The target was a transcriptional regulator from Dyella, or possibly one domain of that protein.

Target sequence: MQRRAEDVVGMLKAVGNQNRLLLLCQMLDGKRSVNDLAETLGVAQSVVSQHLSLLRREGLVQGRREGQSIYYRISDERVHALMAALHEVLCKR

The site was a largely hydrophobic, helical surface formed by segments near the two ends of the chain. The binder was a 75-residue minibinder.

Starting binder sequence: MSEAQREVLEIIEKLERFAREHPELARAVRGVIEFVRWAFEVAREGGEDEDAFRVVLEVGKQLYDLLVEYAERNQ

Co-folded model of the target and the binder:
Amino acid sequence: MQRRAEDVVGMLKAVGNQNRLLLLCQMLDGKRSVNDLAETLGVAQSVVSQHLSLLRREGLVQGRREGQSIYYRISDERVHALMAALHEVLCKR
Amino acid sequence: MSEAQREVLEIIEKLERFAREHPELARAVRGVIEFVRWAFEVAREGGEDEDAFRVVLEVGKQLYDLLVEYAERNQ
Repeated sequence: MQRRAEDVVGMLKAVGNQNRLLLLCQMLDGKRSVNDLAETLGVAQSVVSQHLSLLRREGLVQGRREGQSIYYRISDERVHALMAALHEVLCKR
Repeated sequence: MSEAQREVLEIIEKLERFAREHPELARAVRGVIEFVRWAFEVAREGGEDEDAFRVVLEVGKQLYDLLVEYAERNQ
């Protein structure tokens, strides 16, 4: 489904945050749990959950319960392509 | 053409120049250019709302600054 102009503004605002970009970096190789993301980034799980909720509302990630954990993955092809292009510049730290 | 729309085009020109000056980052810069051009085109199709172009501009500047910071850190 193609994004409408109003949807793109929301998506851009969600992507225009360095902490959310770093979260997206962590999901390039595949899905990640909230616990894994929090541990990797050195922040509280509640902070990760708040960012993931915003990204999910904008259609950029999807969450799925698997066992006792919820795993998130990038679900927008354009954002995935952007993050893949930025991998060396932003994600390898 | 609105002021924000012109400024987005200027960011794209800066990115294109950056790609020429930093061929080792060309893949990253090209990905950024493609993303910003896509967002710009969607904003244009949506009636050329000044606020939409300003959001595209803000994100474009943030991505440009990330590339510049990386280049300065590694030069």

The binder's second helix initially lay against target residues including Val8, Met11, Leu12, Arg78 and Leu82, while its third ran from Leu12 and Lys13 to Val89 and Leu90. Every structure and binding effect described here was predicted by computation, and none was measured. All mutations were in the binder, and each trial was built on and compared with the best design so far, called the baseline.

Trial 1 combined p.Met1Pro, at the binder's N terminus, with p.Glu69Gly in helix 3. Neither original residue had a stable contact with the target. The predicted effect was positive, and both mutations entered the baseline. The new residues made no stable contact either, so the interface offered no explanation for the gain.

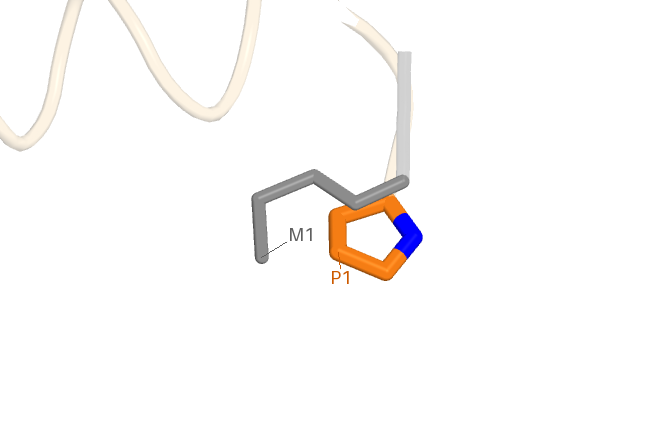
The p.Met1Pro site, with no target residue near enough to draw; close-ups show old side chains in gray, new ones in orange and target residues in blue. Dashes in these pictures mark polar contacts in a single prediction; the text follows the consensus of the predictions, so the two can differ.

Trial 2 introduced p.Ala52Gln and p.Arg73Gln in helix 3, where Ala52 had grazed target Val9 and Arg73 had grazed target Val89. The variant underperformed by a wide margin in silico and was discarded. Gln52 packed against Val9, Gln73 had no stable partner, and binder Leu63 lost target Leu82. A polar amide may have been a poor neighbour for valine, although either mutation could have been responsible.

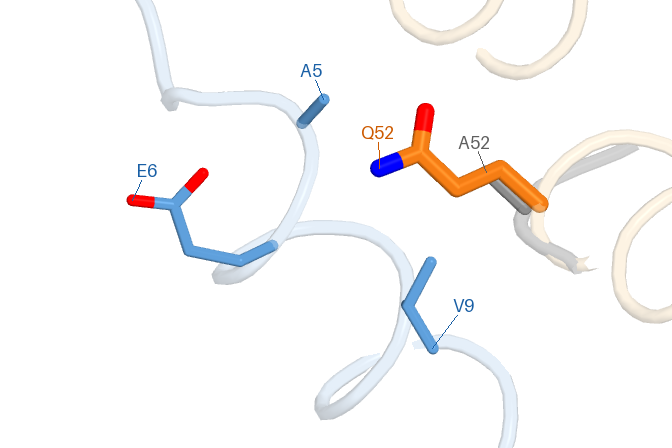
The p.Ala52Gln mutation with target Ala5, Glu6 and Val9.

Trial 3 paired p.Ala39Met in helix 2 with p.Leu63Ala in helix 3. Ala39 had rested on target Leu12, and Leu63 on target Leu82. By the model, the variant was far less likely to bind, and it was dropped. It could not be placed reliably on the target. Methionine may have crowded Leu12, or shortening Leu63 may have left a hydrophobic cavity.

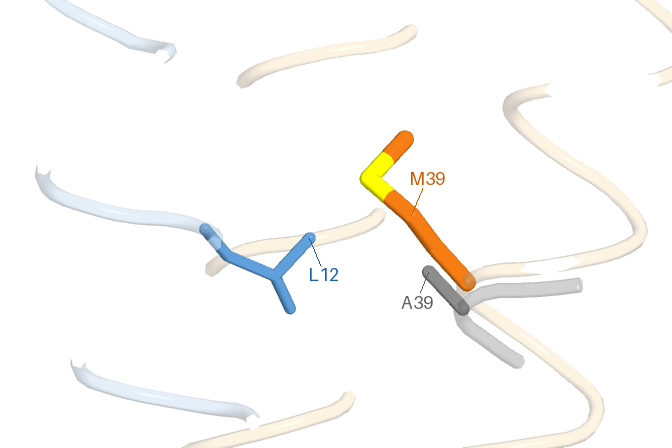
The p.Ala39Met mutation beside target Leu12.

Trial 4 made p.Glu24Arg and p.Ala28Ser in helix 2. Glu24 had no lasting target contact, while Ala28 lightly touched target Ala85 and Val89. This design outperformed the baseline in silico and replaced it. Ser28 hydrogen-bonded to the backbone of Ala85, Arg24 remained unengaged, and binder Val32 and Leu63 loosened from target Leu86 and Leu82, respectively. Either the hydrogen bond or the charge reversal could have helped.

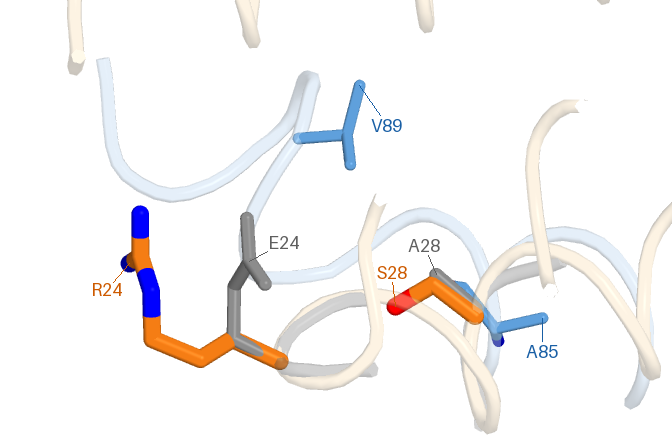
The p.Ala28Ser and p.Glu24Arg mutations, with target Ala85 and Val89.

In trial 5, p.Phe35Met accompanied p.Val59Tyr. Phe35, in helix 2, had contacted target Met11, Leu12, Arg78 and Leu82, and Val59, in helix 3, had contacted Leu12. The predicted effect was strongly negative, and neither mutation was kept. No dependable bound arrangement emerged. The phenyl ring had bridged both target segments, which a narrow, flexible methionine might not do, and tyrosine may have been too bulky beside Leu12.

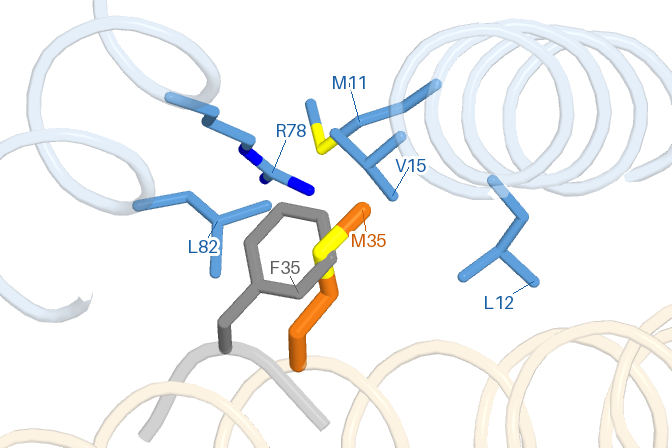
The p.Phe35Met mutation among target Met11, Leu12, Val15, Arg78 and Leu82.

Trial 6 tested p.Ala43Leu in helix 2 and p.Gln62Leu in helix 3. Ala43 had no steady partner, and Gln62 lay against target Gly16. The model rated the variant more likely to bind, so it became the baseline. Leu43 reached target Ala5, Val8 and Val9, and Leu62 covered Gly16 and Asn17. Binder Phe35, Glu48 and Leu66 also gained contacts with target Val15, Ala5 and Gln18, respectively. Burial of more nonpolar surface was a plausible cause, though the two leucines' contributions were not separated.

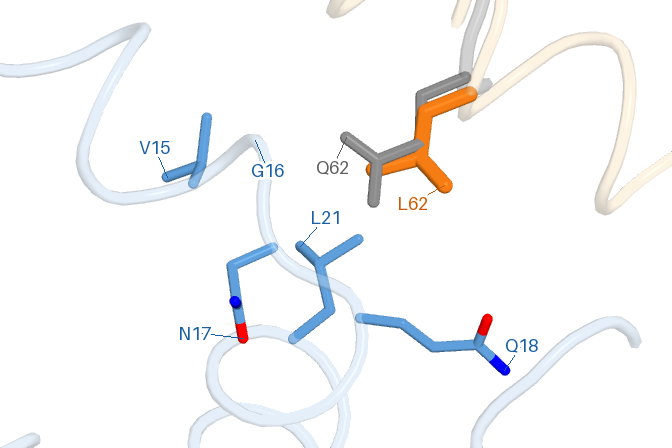
The p.Gln62Leu mutation with target Val15, Gly16, Asn17, Gln18 and Leu21.

Trial 7 brought together p.Ala39Leu and p.Tyr70Ile. Ala39 sat against target Leu12, while Tyr70, in helix 3, hydrogen-bonded to target Glu88 and packed against Glu88 and Val89. In silico, the pair underperformed severely and was set aside. The model found no convincing placement for the binder. Leucine may have overfilled the space by Leu12, and isoleucine had no hydroxyl to offer Glu88.

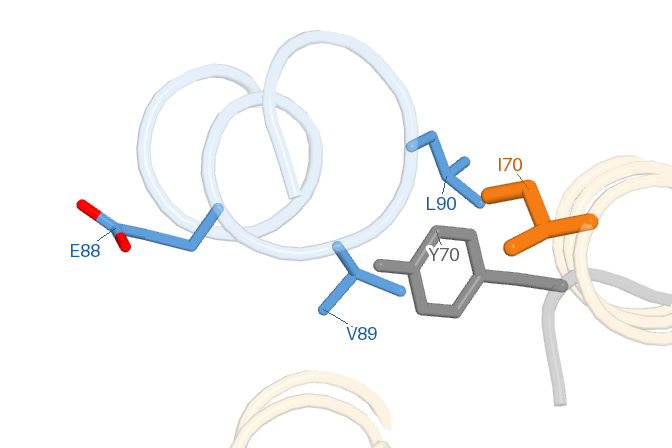
The p.Tyr70Ile mutation with target Glu88, Val89 and Leu90.

Trial 8 combined the reversion p.Ser28Ala with p.Phe40Tyr in helix 2. Ser28 had bonded to the backbone of target Ala85, whereas Phe40 had no stable target contact. The predicted effect was neutral, and the baseline stood. Ala28 only brushed Ala85 and Val89, and Tyr40 found no partner, but binder Val32 and Leu63 regained target Leu86 and Leu82. The recovered packing may have offset the missing hydrogen bond.

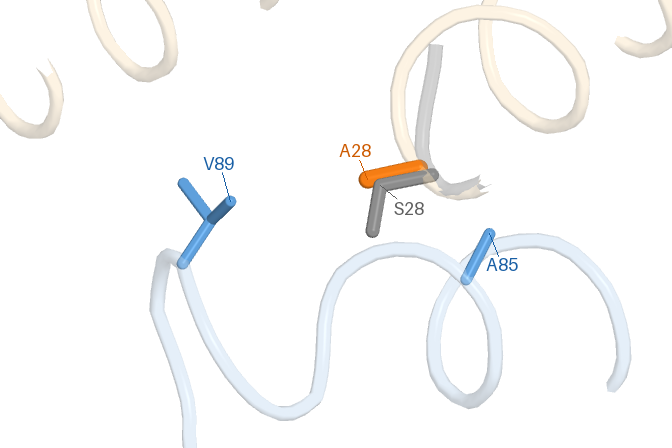
The p.Ser28Ala mutation near target Ala85 and Val89.

Trial 9 carried p.Leu43His and p.Leu63Val. Leu43 had covered target Ala5, Val8 and Val9, and Leu63 had marginal contacts with target Leu21, Leu82 and Leu86. Binding became much less likely, by the model, and the variant was rejected. His43 kept the same three partners, Val63 only grazed Leu86, and binder Phe35 lost target Val15. A polar ring may have suited the nonpolar patch poorly, or valine, shorter and less helix-favoring than leucine, may have weakened helix 3.

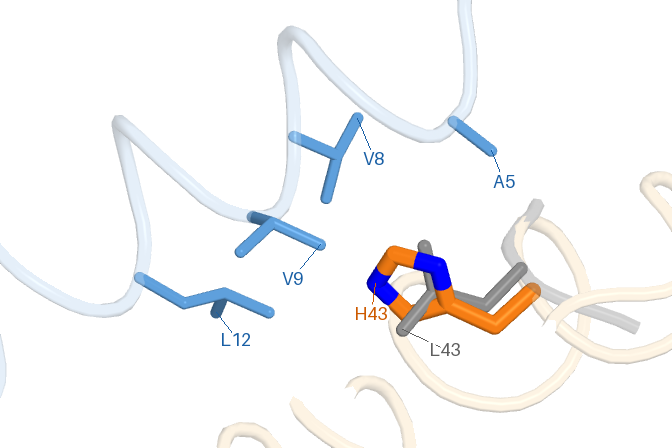
The p.Leu43His mutation with target Ala5, Val8, Val9 and Leu12.

Trial 10 replaced the same leucine through p.Leu43Ile and added p.Leu66Asn in helix 3, where Leu66 had touched target Gln18 and Leu90. The variant performed about as well as the baseline in silico and was not adopted. Ile43 kept target Val8 and Val9 but not Ala5, and Asn66 hydrogen-bonded to Gln18. Isoleucine apparently preserved enough aliphatic contact, and the new bond, with added packing by binder Val32, Leu62 and Leu63, may have balanced the losses.

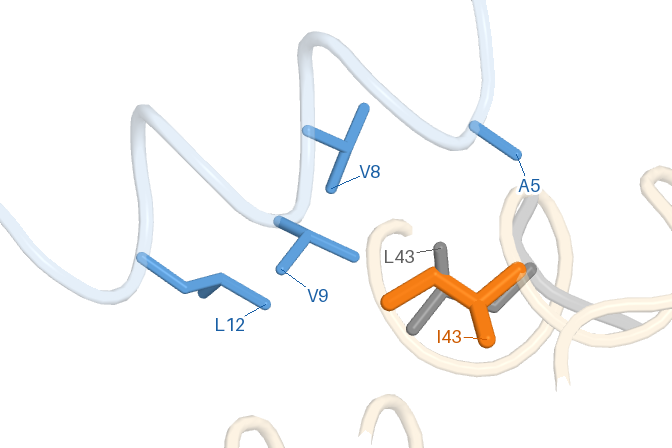
The p.Leu43Ile mutation with target Ala5, Val8, Val9 and Leu12.

Trial 11 placed p.Phe35Ile and p.Leu43Pro in helix 2. Phe35 had spanned target Met11, Leu12, Val15, Arg78 and Leu82, and Leu43 had met Ala5, Val8 and Val9. A large negative effect was predicted, leaving the baseline in place. The binder's position on the target became uncertain. Isoleucine lacked the ring's reach, and proline, having no backbone amide hydrogen, could have distorted the helix.

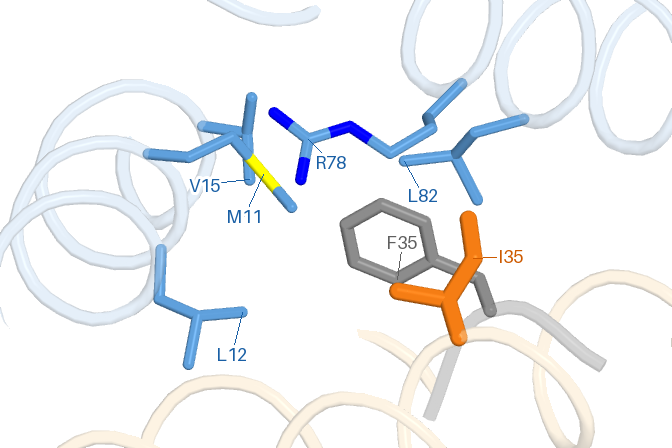
The p.Phe35Ile mutation among target Met11, Leu12, Val15, Arg78 and Leu82.

Trial 12 applied p.Phe35Leu and p.Tyr70Lys, exchanging the ring that spanned the two target segments and the one that engaged target Glu88 and Val89. The design underperformed heavily in silico and was not retained. Leu35 held target Leu12, Arg78 and Leu82 but lost Met11 and Val15. Lys70 touched only Val89 and, despite its charge, formed no salt bridge with Glu88. Reduced coverage at either position could have accounted for the decline.

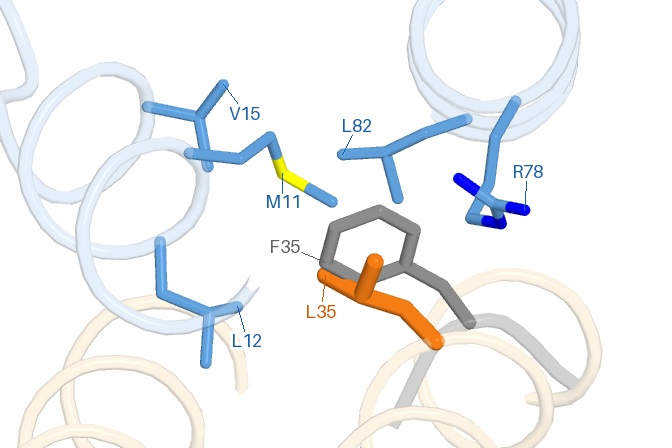
The p.Phe35Leu mutation among target Met11, Leu12, Val15, Arg78 and Leu82.

In trial 13, p.Ala39Gly removed the methyl group facing target Leu12, and p.Tyr70Thr replaced the side chain bonded to target Glu88. The variant was less likely to bind, by the model, and was discarded. Gly39 had no stable contact. Thr70 packed against target Val89 and hydrogen-bonded to its backbone, but no longer engaged Glu88. That bond apparently could not make up for the lost contacts or for any flexibility glycine added to the helix.

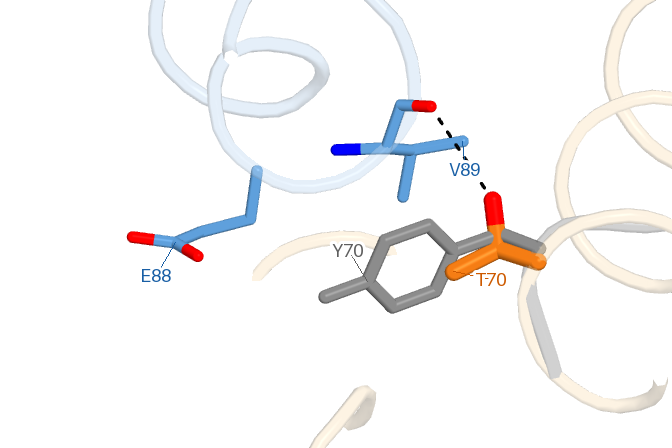
The p.Tyr70Thr mutation with target Glu88 and Val89.

Trial 14 involved p.Leu43Tyr and p.Arg73Tyr. Leu43 had lain on target Ala5, Val8 and Val9, and Arg73 had just reached target Val89. The predicted effect was sharply negative, so the baseline was unchanged. Tyr43 kept all three partners and hydrogen-bonded to the backbone of Ala5 and Val9, while Tyr73 had no stable contact and binder Glu48 lost Ala5. The contacts did not readily explain so large a decline. As with histidine, a ring at 43 may have fitted poorly, but both trials that replaced Arg73 had also fared badly.

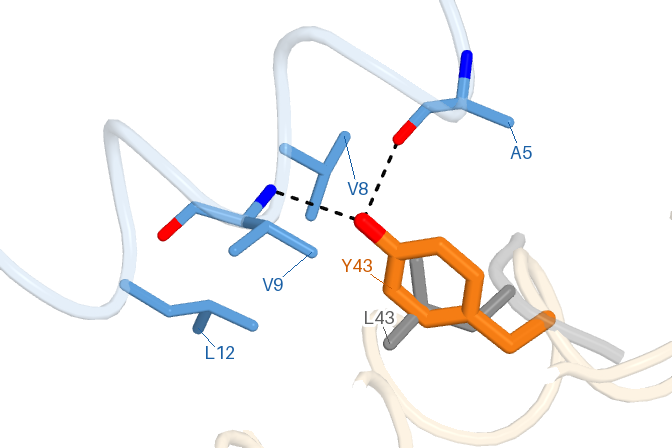
The p.Leu43Tyr mutation with target Ala5, Val8, Val9 and Leu12.

Trial 15 made p.Trp38Tyr and p.Val42Ile in helix 2. Trp38 had contacted target Val8, Met11 and Arg78, and Val42 had contacted Ala5 and Val8. By the model, binding was about as likely as before, and neither mutation was carried forward. Tyr38 lost Val8, Ile42 extended to target Gln2 and Arg3, and binder Leu43 lost Val9. The larger residue at 42 may have compensated for the smaller ring.

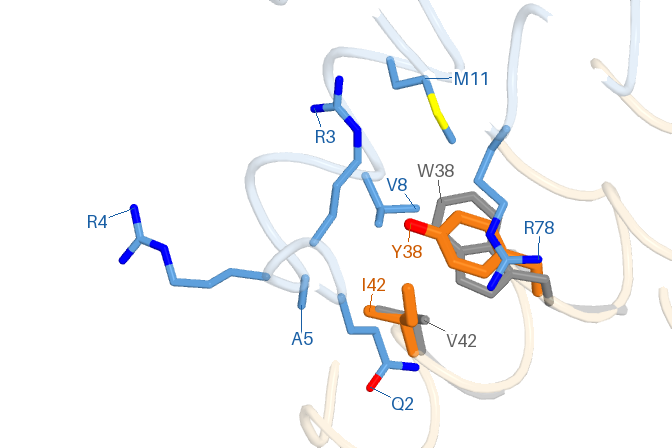
The p.Val42Ile and p.Trp38Tyr mutations with target Gln2, Arg3, Arg4, Ala5, Val8, Met11 and Arg78.

Trial 16 joined p.Ser28Ala with p.Val55His in helix 3. Ser28 had bonded to target Ala85, and Val55 had rested on target Leu12 and Lys13. No appreciable effect was predicted, and the baseline was kept. His55 retained both partners, suggesting room for a larger, more polar residue. Ala28 again gave up the hydrogen bond as binder Val32 and Leu63 recovered their packing, further evidence that the serine was dispensable.

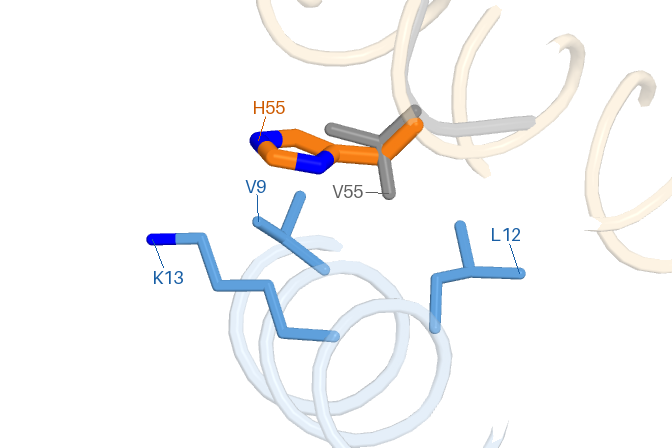
The p.Val55His mutation with target Val9, Leu12 and Lys13.

Trial 17 combined p.Trp38Ala, at the residue touching target Val8, Met11 and Arg78, with p.Val55Leu, at the one touching Leu12 and Lys13. The variant roughly matched the baseline in silico and did not replace it. Ala38 had no stable contact, while Leu55 added target Val9 to its partners as binder Leu43 lost it. Tryptophan thus seemed less important than its size suggested, although Leu55 may have masked a cost.

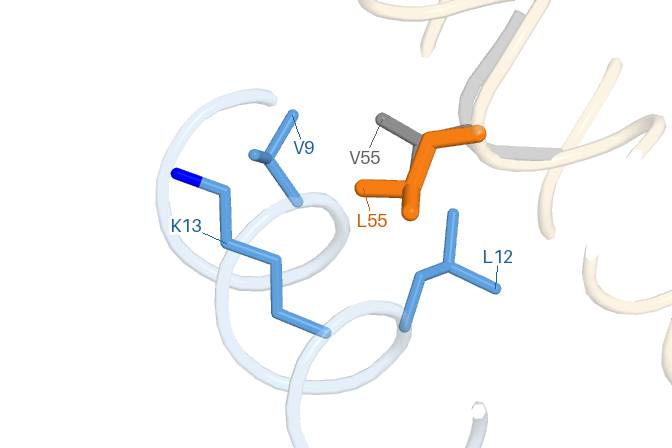
The p.Val55Leu mutation with target Val9, Leu12 and Lys13.

Trial 18 introduced p.Val32Lys in helix 2 and p.Glu48Gln in a loop. Val32 had lightly touched target Leu82, Ala85 and Leu86, and Glu48 had packed against target Ala5. The model made binding far less likely, and the variant was rejected. It yielded no reliable complex. A charged lysine among nonpolar residues was the more plausible cause, though the loss of Glu48's charge could not be excluded.

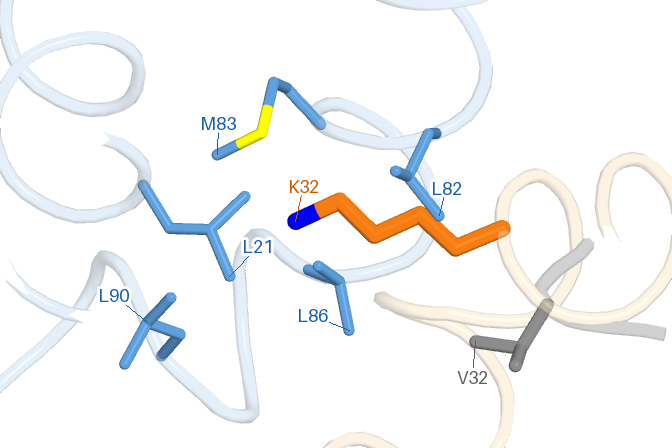
The p.Val32Lys mutation, overlaid on the baseline's pose, with target Leu21, Leu82, Met83, Leu86 and Leu90.

The best design was that of trial 6, carrying p.Met1Pro, p.Glu24Arg, p.Ala28Ser, p.Ala43Leu, p.Gln62Leu and p.Glu69Gly. It far outperformed the starting design in silico, and its interface was predicted with confidence.

Final binder sequence: PSEAQREVLEIIEKLERFAREHPRLARSVRGVIEFVRWAFEVLREGGEDEDAFRVVLEVGKLLYDLLVGYAERNQ

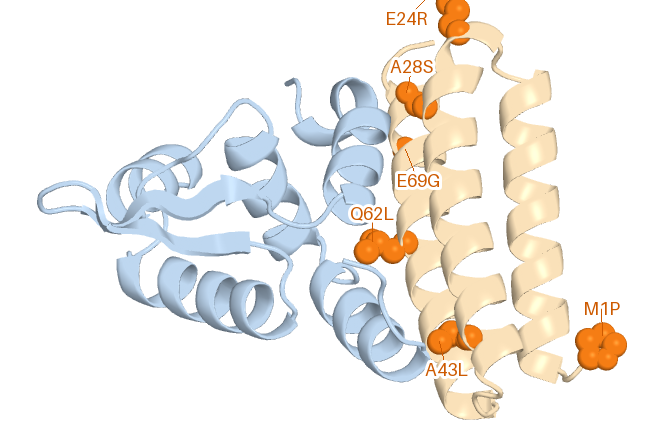
The whole final complex, with the target in pale blue, the binder in pale orange and side chains that differ from the start as orange spheres.

Because mutations were made in pairs, preferences at single positions remained inferences. The predictions favored a hydrophobic binder face centered on target Leu12, with phenylalanine at 35 bridging to Leu82, alanine at 39 and valine at 59. They favored an aliphatic leucine or isoleucine at 43 over target Val8 and Val9, leucine at 62 beside Gly16 and Asn17, leucine retained at 63, and tyrosine at 70 against Glu88 and Val89. Binder positions 28, 38, 42, 55 and 66 accepted the alternatives tried.

The predictions disfavored designs that replaced Phe35, Tyr70 or Arg73, enlarged or removed the side chain at 39, shortened Leu63, or placed tyrosine at 59, glutamine at 52, lysine at 32, or an aromatic residue or proline at 43. Overall, they favored well-fitted nonpolar packing, and added hydrogen bonds were no reliable sign of improvement.